The target was a bacterial DUF4116 domain-containing protein.

Target sequence: MDWNSKEDVLKIVKNDGFALRFASERLKDDKEIVLEALKGNGYTLRFASERLKDDKEIVLEAVSKDGWGLKYVSDRLKDDKEVVLEAIKNNGLALAYASNRVQAEIIKKGKLTRKNKLKKARGAK

Starting minibinder sequence: MKILSAIQFKHNGELKVAIVYEEDGEVEVVLYNVDKDEAEEYEVEEEESEDGKTVTYTFELESGDIVSNTSPKQQ

Structure prediction before any mutation:
């Protein structure tokens, strides 16, 4: 087993995506390797390079399979509403890892539409 | 602002996320409709467990359905 051999690492990550943690830094920056590891579990994104944690295609794949993956994406992509909404479709608690701006945007929508809270206080009659 | 709890569920075929948050010492819930990008704020009830380690957040939808989620108490 050679953790710097792309062929060897691909074989292992197909069966166990968490094996990405042992790959060389070069292979943790390899898009094919990382995408293969992500098929099993989006959480394995935490072992990828910082460059790939900022790659929107990679990140969307990760969070679509496991919304908790949003924890490990770059700060830029935590501020990307498309990425955040994809994560929330998988797991609503993923919103806690989004940027403050995105969290506030969603909360503000609710404050602006408080009609149900006030309108129903005494019943419909 | 601090997110205390969240739960996702389907209601009327639409994916919704109830987000419980604290702001300026008050706890509120926003029901976010992921499919429509729309949100509503509801009044939420808090009930702390007997041992003080968890909090249960409860609110009522317009349909009368009750949504409830229990989370570890934030310190």
């Amino acid at each position: 087993m050679d953790w710097n051999s792309k062929e060897d690492v691909l074989k292992i990550v197909k069966n166990d995506g968490f094996a990405l943690r042992f790959a060389s830094e070069r292979l943790k920056d390899d898009k094919e390797i990382v995408l293969e590891a992500l098929k099993g579990n989006g959480y394995t994104l935490r072992f990828a390079s910082e460059r790939l944690k900022d790659d929107k295609e990679i990140v969307l794949e990760a969070v679509s399979k496991d919304g908790w993956g949003l924890k490990y994406v770059s700060d830029r992509l935590k501020d990307d509403k498309e990425v955040v909404l994809e994560a929330i479709k998988n797991n609503g608690l993923a919103l806690a890892y989004a940027s403050n701006r995105v969290q506030a945007e969603i909360i503000k929508k609710g404050k602006l539409t408080r009609k149900n809270k006030l309108k129903k206080a005494r019943g419909a009659k | 602002m601090k997110i205390l709890s969240a739960i996702q569920f389907k209601h009327n075929g639409e994916l919704k996320v109830a987000i419980v948050y604290e702001e300026d010492g008050e706890v509120e819930v926003v029901l976010y409709n992921v499919d429509k990008d729309e949100a509503e704020e509801y009044e939420v009830e808090e009930e702390e467990s007997e041992d003080g380690k968890t909090v249960t957040y409860t609110f009522e939808l317009e349909s009368g359905d009750i949504v409830s989620n229990t989370s570890p108490k934030q310190q």

None of these binders was made or tested, and every structure and binding effect described here is a prediction.

The first trial changed binder tyrosine 21 to phenylalanine. In the starting design, which served as the initial reference, this second-strand residue lay against target Ile107 and Lys111. Predicted binding was essentially unchanged, and the reference stayed. Phe21 kept both contacts, suggesting that the hydroxyl added little.

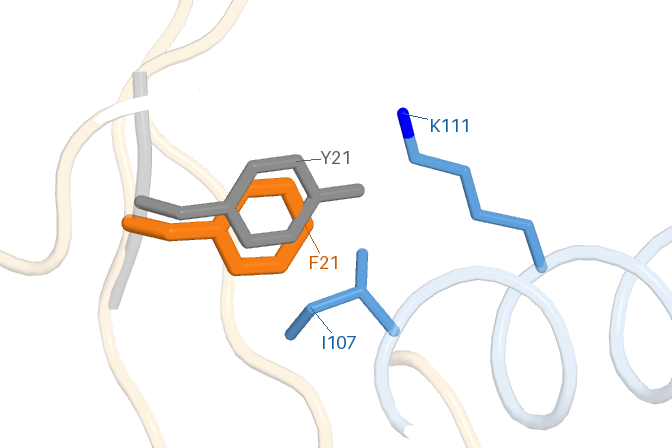
Tyrosine 21 to phenylalanine beside target Ile107 and Lys111, with the old side chain gray, the new one orange and target residues blue. Only one of the repeated predictions is pictured each time, with dashes for its possible hydrogen bonds; the discussion ignores those that don't recur across predictions.

The second trial changed isoleucine 3 to valine, glutamate 38 to glutamine and alanine 39 to valine. Ile3 touched target Leu95 and Gln103, Glu38 had no steady partner, and Ala39 rested on target Lys109 while hydrogen-bonding through the backbone to Thr113. The variant was a poorer predicted binder. It had no reliable placement on the target, so no single change could be blamed.

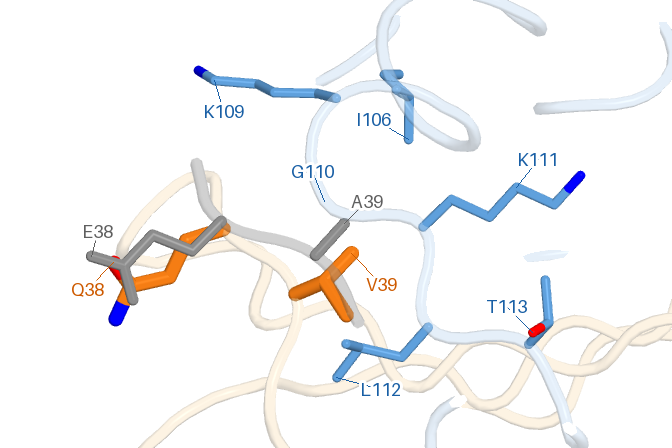
Alanine 39 to valine and glutamate 38 to glutamine near target Lys109, Gly110 and Thr113.

The third trial changed glutamate 41 to valine in the fourth strand. Glu41 shared a backbone hydrogen bond with target Gly110 and touched both that residue and Arg114. By the model, the variant was far more likely to bind, and it became the reference. Val41 kept the hydrogen bond and packed against target Gly110 and Lys111, while binder Asp37 gained a backbone hydrogen bond to target Lys109. Valine favors strands, and its compact nonpolar side chain probably fitted the surface left open by the glycine better than a carboxylate did.

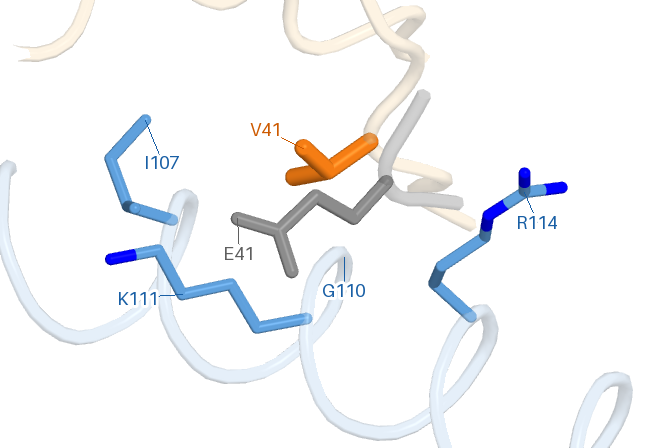
Glutamate 41 to valine among target Ile107, Gly110, Lys111 and Arg114.

The fourth trial changed aspartate 37 to serine, glutamate 40 to asparagine and glutamate 62 to lysine. Asp37 formed salt bridges with target Lys81 and Lys109, and both glutamates paired with target Lys117. The predicted effect was strongly negative. Ser37 retained only the backbone hydrogen bond, Asn40 hydrogen-bonded to Lys117, and Lys62 brought a like charge close to that same lysine. Lost attraction and added repulsion together offered a likely explanation.

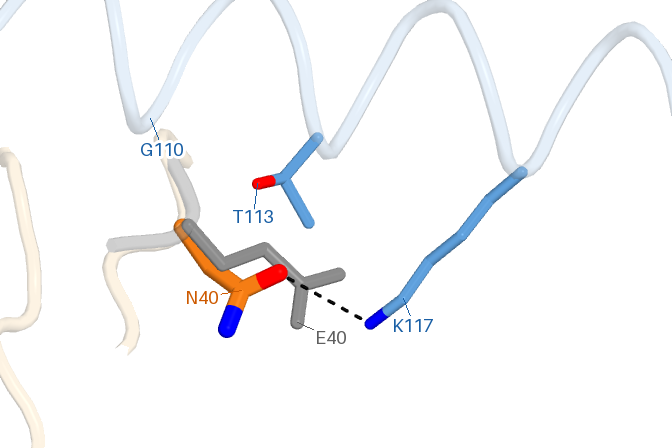
Glutamate 40 to asparagine near target Thr113 and Lys117.

The fifth trial changed isoleucine 3 to aspartate, leucine 15 to alanine and alanine 39 to glycine. Ile3 now lay on target Leu93, Leu95 and Ala96, Leu15 on Lys89, and Ala39 on Lys109. The result was a much poorer predicted binder. The binder shifted on the target, Asp3 found no lasting partner, and Ala15 and Gly39 only grazed the surface. All three changes removed nonpolar packing, and glycine may also have loosened the strand.

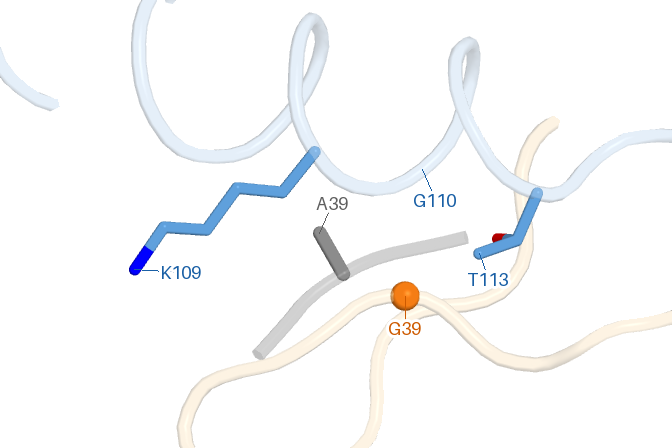
Alanine 39 to glycine near target Lys109, Gly110 and Thr113, with the old binder laid onto the new pose.

The sixth trial changed only glutamate 38, which brushed target Lys109, to glutamine. The model made this variant less likely to bind. Gln38 had no steady contact, and binder Leu15 and Glu40 lost their packing on target Lys89 and Lys117, respectively. So slight an original contact hardly explained the decline, although a negative charge might have helped at a distance on this lysine-rich face.

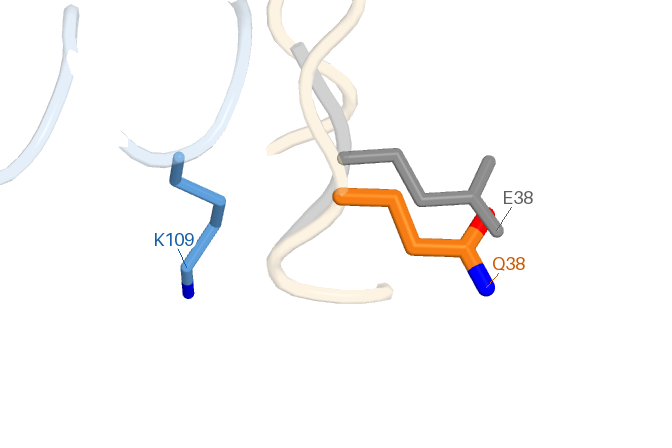
Glutamate 38 to glutamine beside target Lys109.

The seventh trial changed isoleucine 3 to valine alone, in the first strand against target Leu93, Leu95 and Ala96. The predicted effect was neutral, and the change was not kept. Val3 reached all three residues, so a slightly smaller branched side chain apparently sufficed. This hinted that the second trial's decline had come from its other changes.

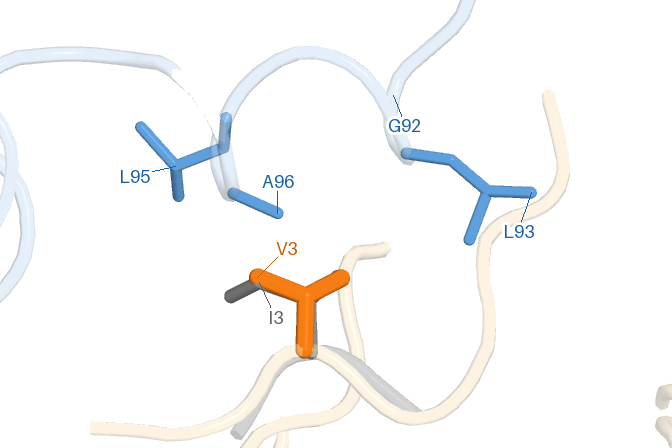
Isoleucine 3 to valine against target Leu93, Leu95 and Ala96.

The eighth trial changed isoleucine 3 to glutamine, tyrosine 21 to phenylalanine and glutamate 62 to glutamine. The old residues touched, respectively, the target's Leu93–Ala96 patch, Ile107 and Lys117. This combination was a poorer predicted binder. Gln3 scarcely reached the patch, Phe21 stayed on Ile107, and Gln62 made a hydrogen bond in place of a salt bridge. Since Phe21 had been tolerated earlier, the two glutamines were the likelier causes.

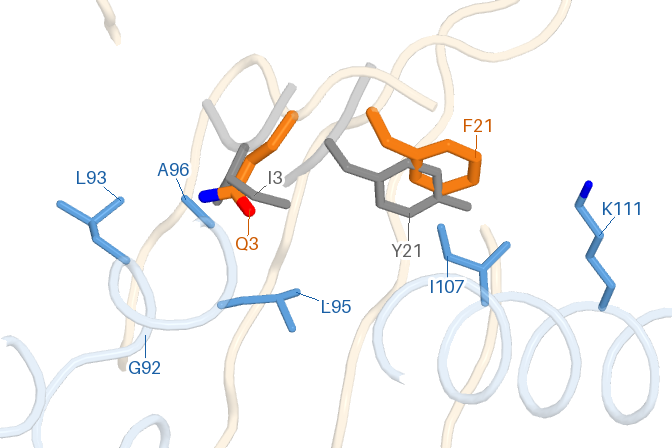
Isoleucine 3 to glutamine and tyrosine 21 to phenylalanine near target Leu93, Leu95, Ile107 and Lys111.

The ninth trial changed histidine 11 to leucine, valine 30 to isoleucine and tyrosine 32 to leucine. His11 had no steady contact, while in the third strand Val30 touched target Ile107 and Tyr32 touched target Leu85. The predicted effect was positive, and all three changes passed into the new reference. Ile30 spanned target Ile106 and Ile107, Leu32 settled against Ile88 and Ile106, and Leu11 still had no regular partner. Fuller packing on the target's isoleucines plausibly outweighed the loss of the salt bridge from binder Asp37 to target Lys81, though no change was isolated.

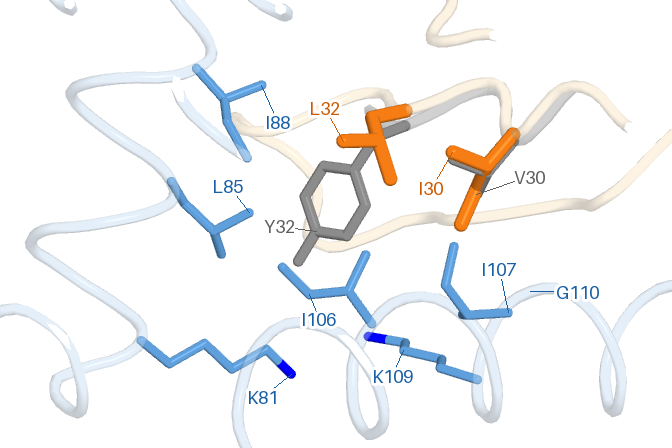
Tyrosine 32 to leucine and valine 30 to isoleucine near target Leu85, Ile88, Ile106 and Ile107.

The tenth trial changed isoleucine 3, still on target Leu93, Leu95 and Ala96, to tyrosine. The variant was far less likely to bind, by the model. No dependable pose emerged. A site that accepted isoleucine and valine may have lacked room for a large, rigid ring.

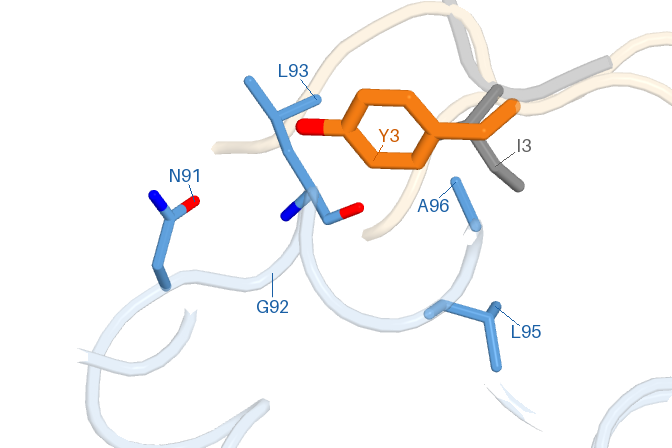
Isoleucine 3 to tyrosine, laid onto the reference pose near target Leu93, Leu95 and Ala96.

The eleventh trial changed leucine 32 to aspartate, aspartate 35 to glutamate and alanine 39 to lysine. Leu32 packed against target Ile88 and Ile106, Asp35 paired with Lys89, and Ala39 lay on Lys109. The predicted effect was sharply negative, and the binder's position became uncertain. In the old pose, Asp32 would have pressed a charge against nonpolar residues and Lys39 would have faced another lysine, so either could have contributed.

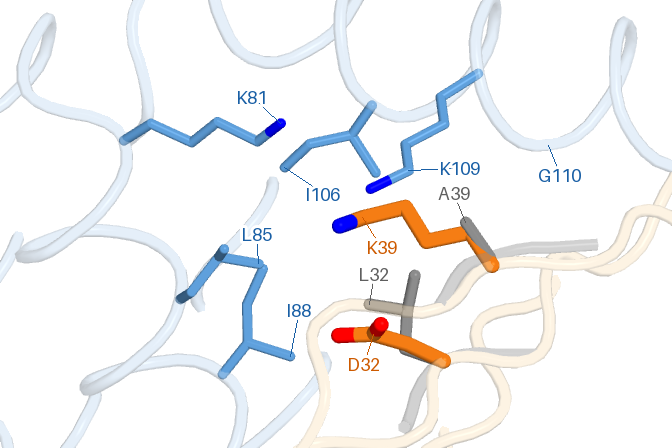
Alanine 39 to lysine and leucine 32 to aspartate, laid onto the reference pose near target Ile88, Ile106 and Lys109.

The twelfth trial changed glutamate 38 to methionine, tyrosine 42 to histidine and glutamate 62 to lysine. Glu38 had no steady contact, Tyr42 skimmed target Arg114, and Glu62 formed a salt bridge with Lys117. These changes gave a far poorer predicted binder. The model could not place it with confidence. As in the fourth trial, removing acids and adding a lysine probably suited the positively charged surface badly.

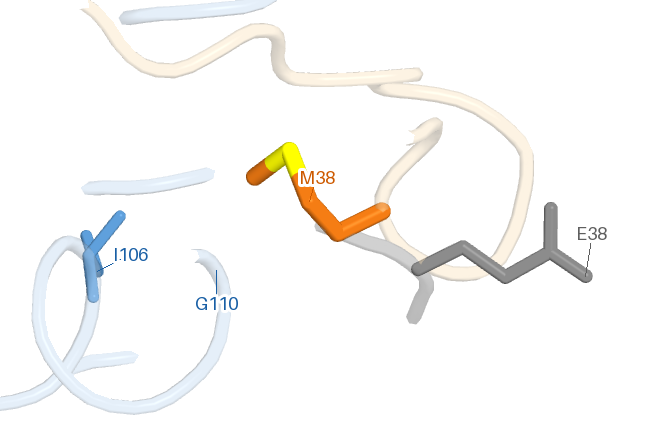
Glutamate 38 to methionine, laid onto the reference pose near target Ile106 and Gly110.

The thirteenth trial changed tyrosine 21 to valine, alanine 39 to aspartate and valine 41 to glutamate. Tyr21 touched target Ile107, Ala39 touched Lys109, and Val41 covered Gly110 and Lys111. Binding became much less likely in the model, which found no convincing pose. Glu41 undid the third trial's favorable change, and the other two may have added to the cost. Acids apparently did not help everywhere, even beside lysines.

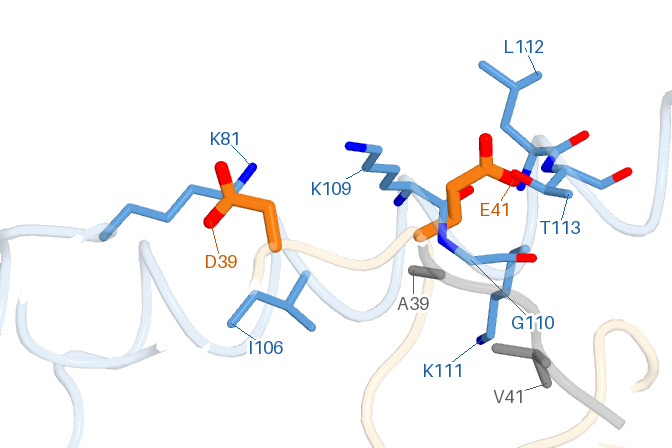
Valine 41 to glutamate and alanine 39 to aspartate, laid onto the reference pose near target Lys109, Gly110 and Lys111.

The fourteenth trial changed tyrosine 21 to threonine, glutamate 40 to leucine and valine 41 to threonine. Tyr21 and Val41 lay on target Ile107 and Gly110, respectively, while Glu40 touched Thr113 and paired with Lys117. The predicted effect was heavily negative. With no trustworthy pose, the cause remained open: the changes removed a ring, ruled out a salt bridge and put a hydroxyl where nonpolar packing had seemed useful.

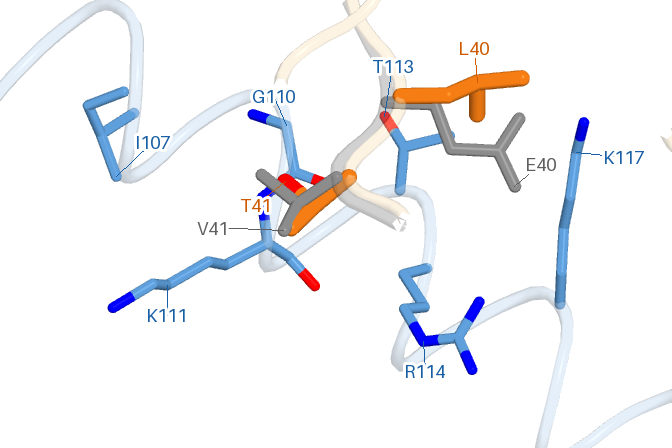
Valine 41 to threonine and glutamate 40 to leucine, laid onto the reference pose near target Gly110, Thr113 and Lys117.

The fifteenth trial changed tyrosine 42, in faint contact with target Arg114, to phenylalanine. The variant was about as likely to bind, by the model, and the reference stood. Phe42 made no steady contact, suggesting that the hydroxyl was dispensable.

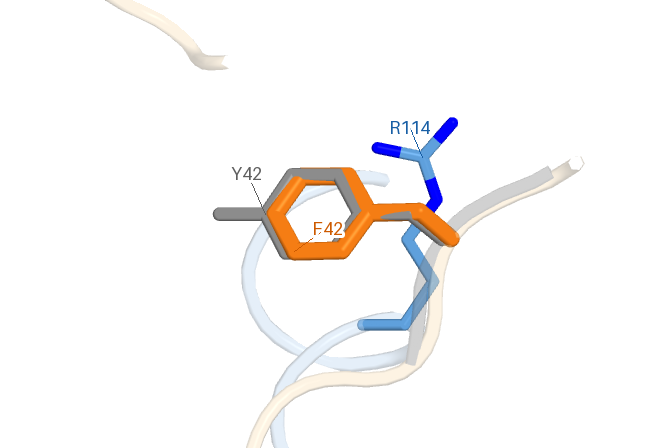
Tyrosine 42 to phenylalanine near target Arg114.

The sixteenth trial changed leucine 32, which lay against target Ile88 and Ile106, to histidine. It yielded a poorer predicted binder. His32 only brushed target Leu85 and Ile106, and binder Val17 lost its contact with target Ile88. A flat, polar ring probably filled this site less well than leucine, and a restored salt bridge from binder Asp37 to target Lys81 did not compensate.

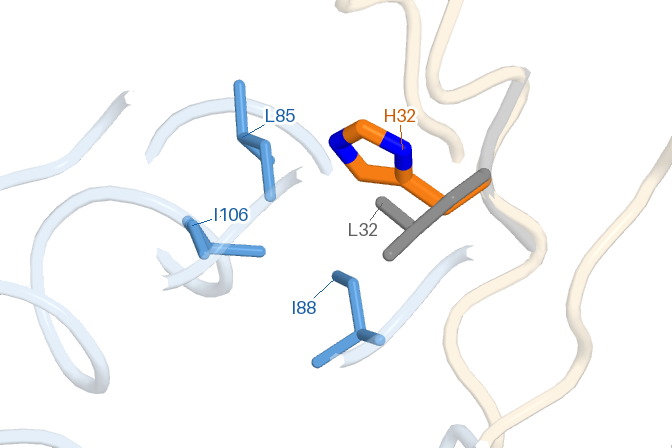
Leucine 32 to histidine among target Leu85, Ile88 and Ile106.

The best design was therefore the reference from the ninth trial, carrying Leu11, Ile30, Leu32 and Val41. It was a far better predicted binder than the starting design, with a confidently modelled interface.

Final sequence: MKILSAIQFKLNGELKVAIVYEEDGEVEVILLNVDKDEAEVYEVEEEESEDGKTVTYTFELESGDIVSNTSPKQQ

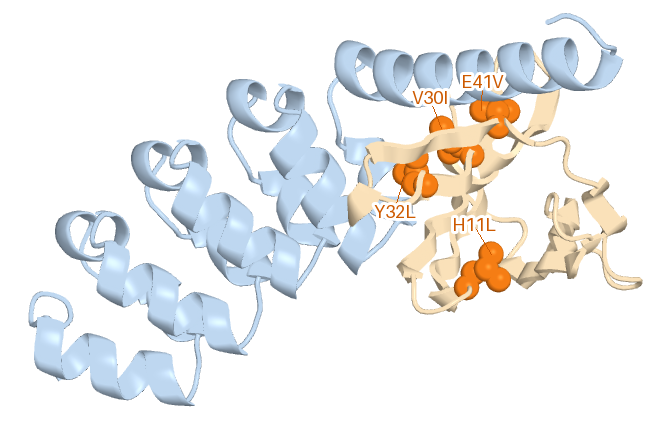
The final complex, with the target pale blue, the binder pale orange and side chains that differ from the start as orange spheres.

Against these target helices, the predictions favored binder strands with a nonpolar center and acidic edges. They favored isoleucine or valine at binder position 3 on target Leu93, Leu95 and Ala96, and Ile30 with Leu32 across target Ile88, Ile106 and Ile107. Either tyrosine or phenylalanine served at position 21. The clearest single gain was valine at 41 over target Gly110, and every variant that replaced the nearby Ala39 fared worse, though always alongside other changes.

At the edges, the favored design paired binder Glu23 and Glu28 with target Lys111, Asp35 with Lys89, Asp37 with Lys109, and Glu40 and Glu62 with Lys117. The predictions argued against bulky or polar residues at 3, polar or charged ones at 32 and 41, loss of the acid at 38, and added positive charge facing the target's lysines.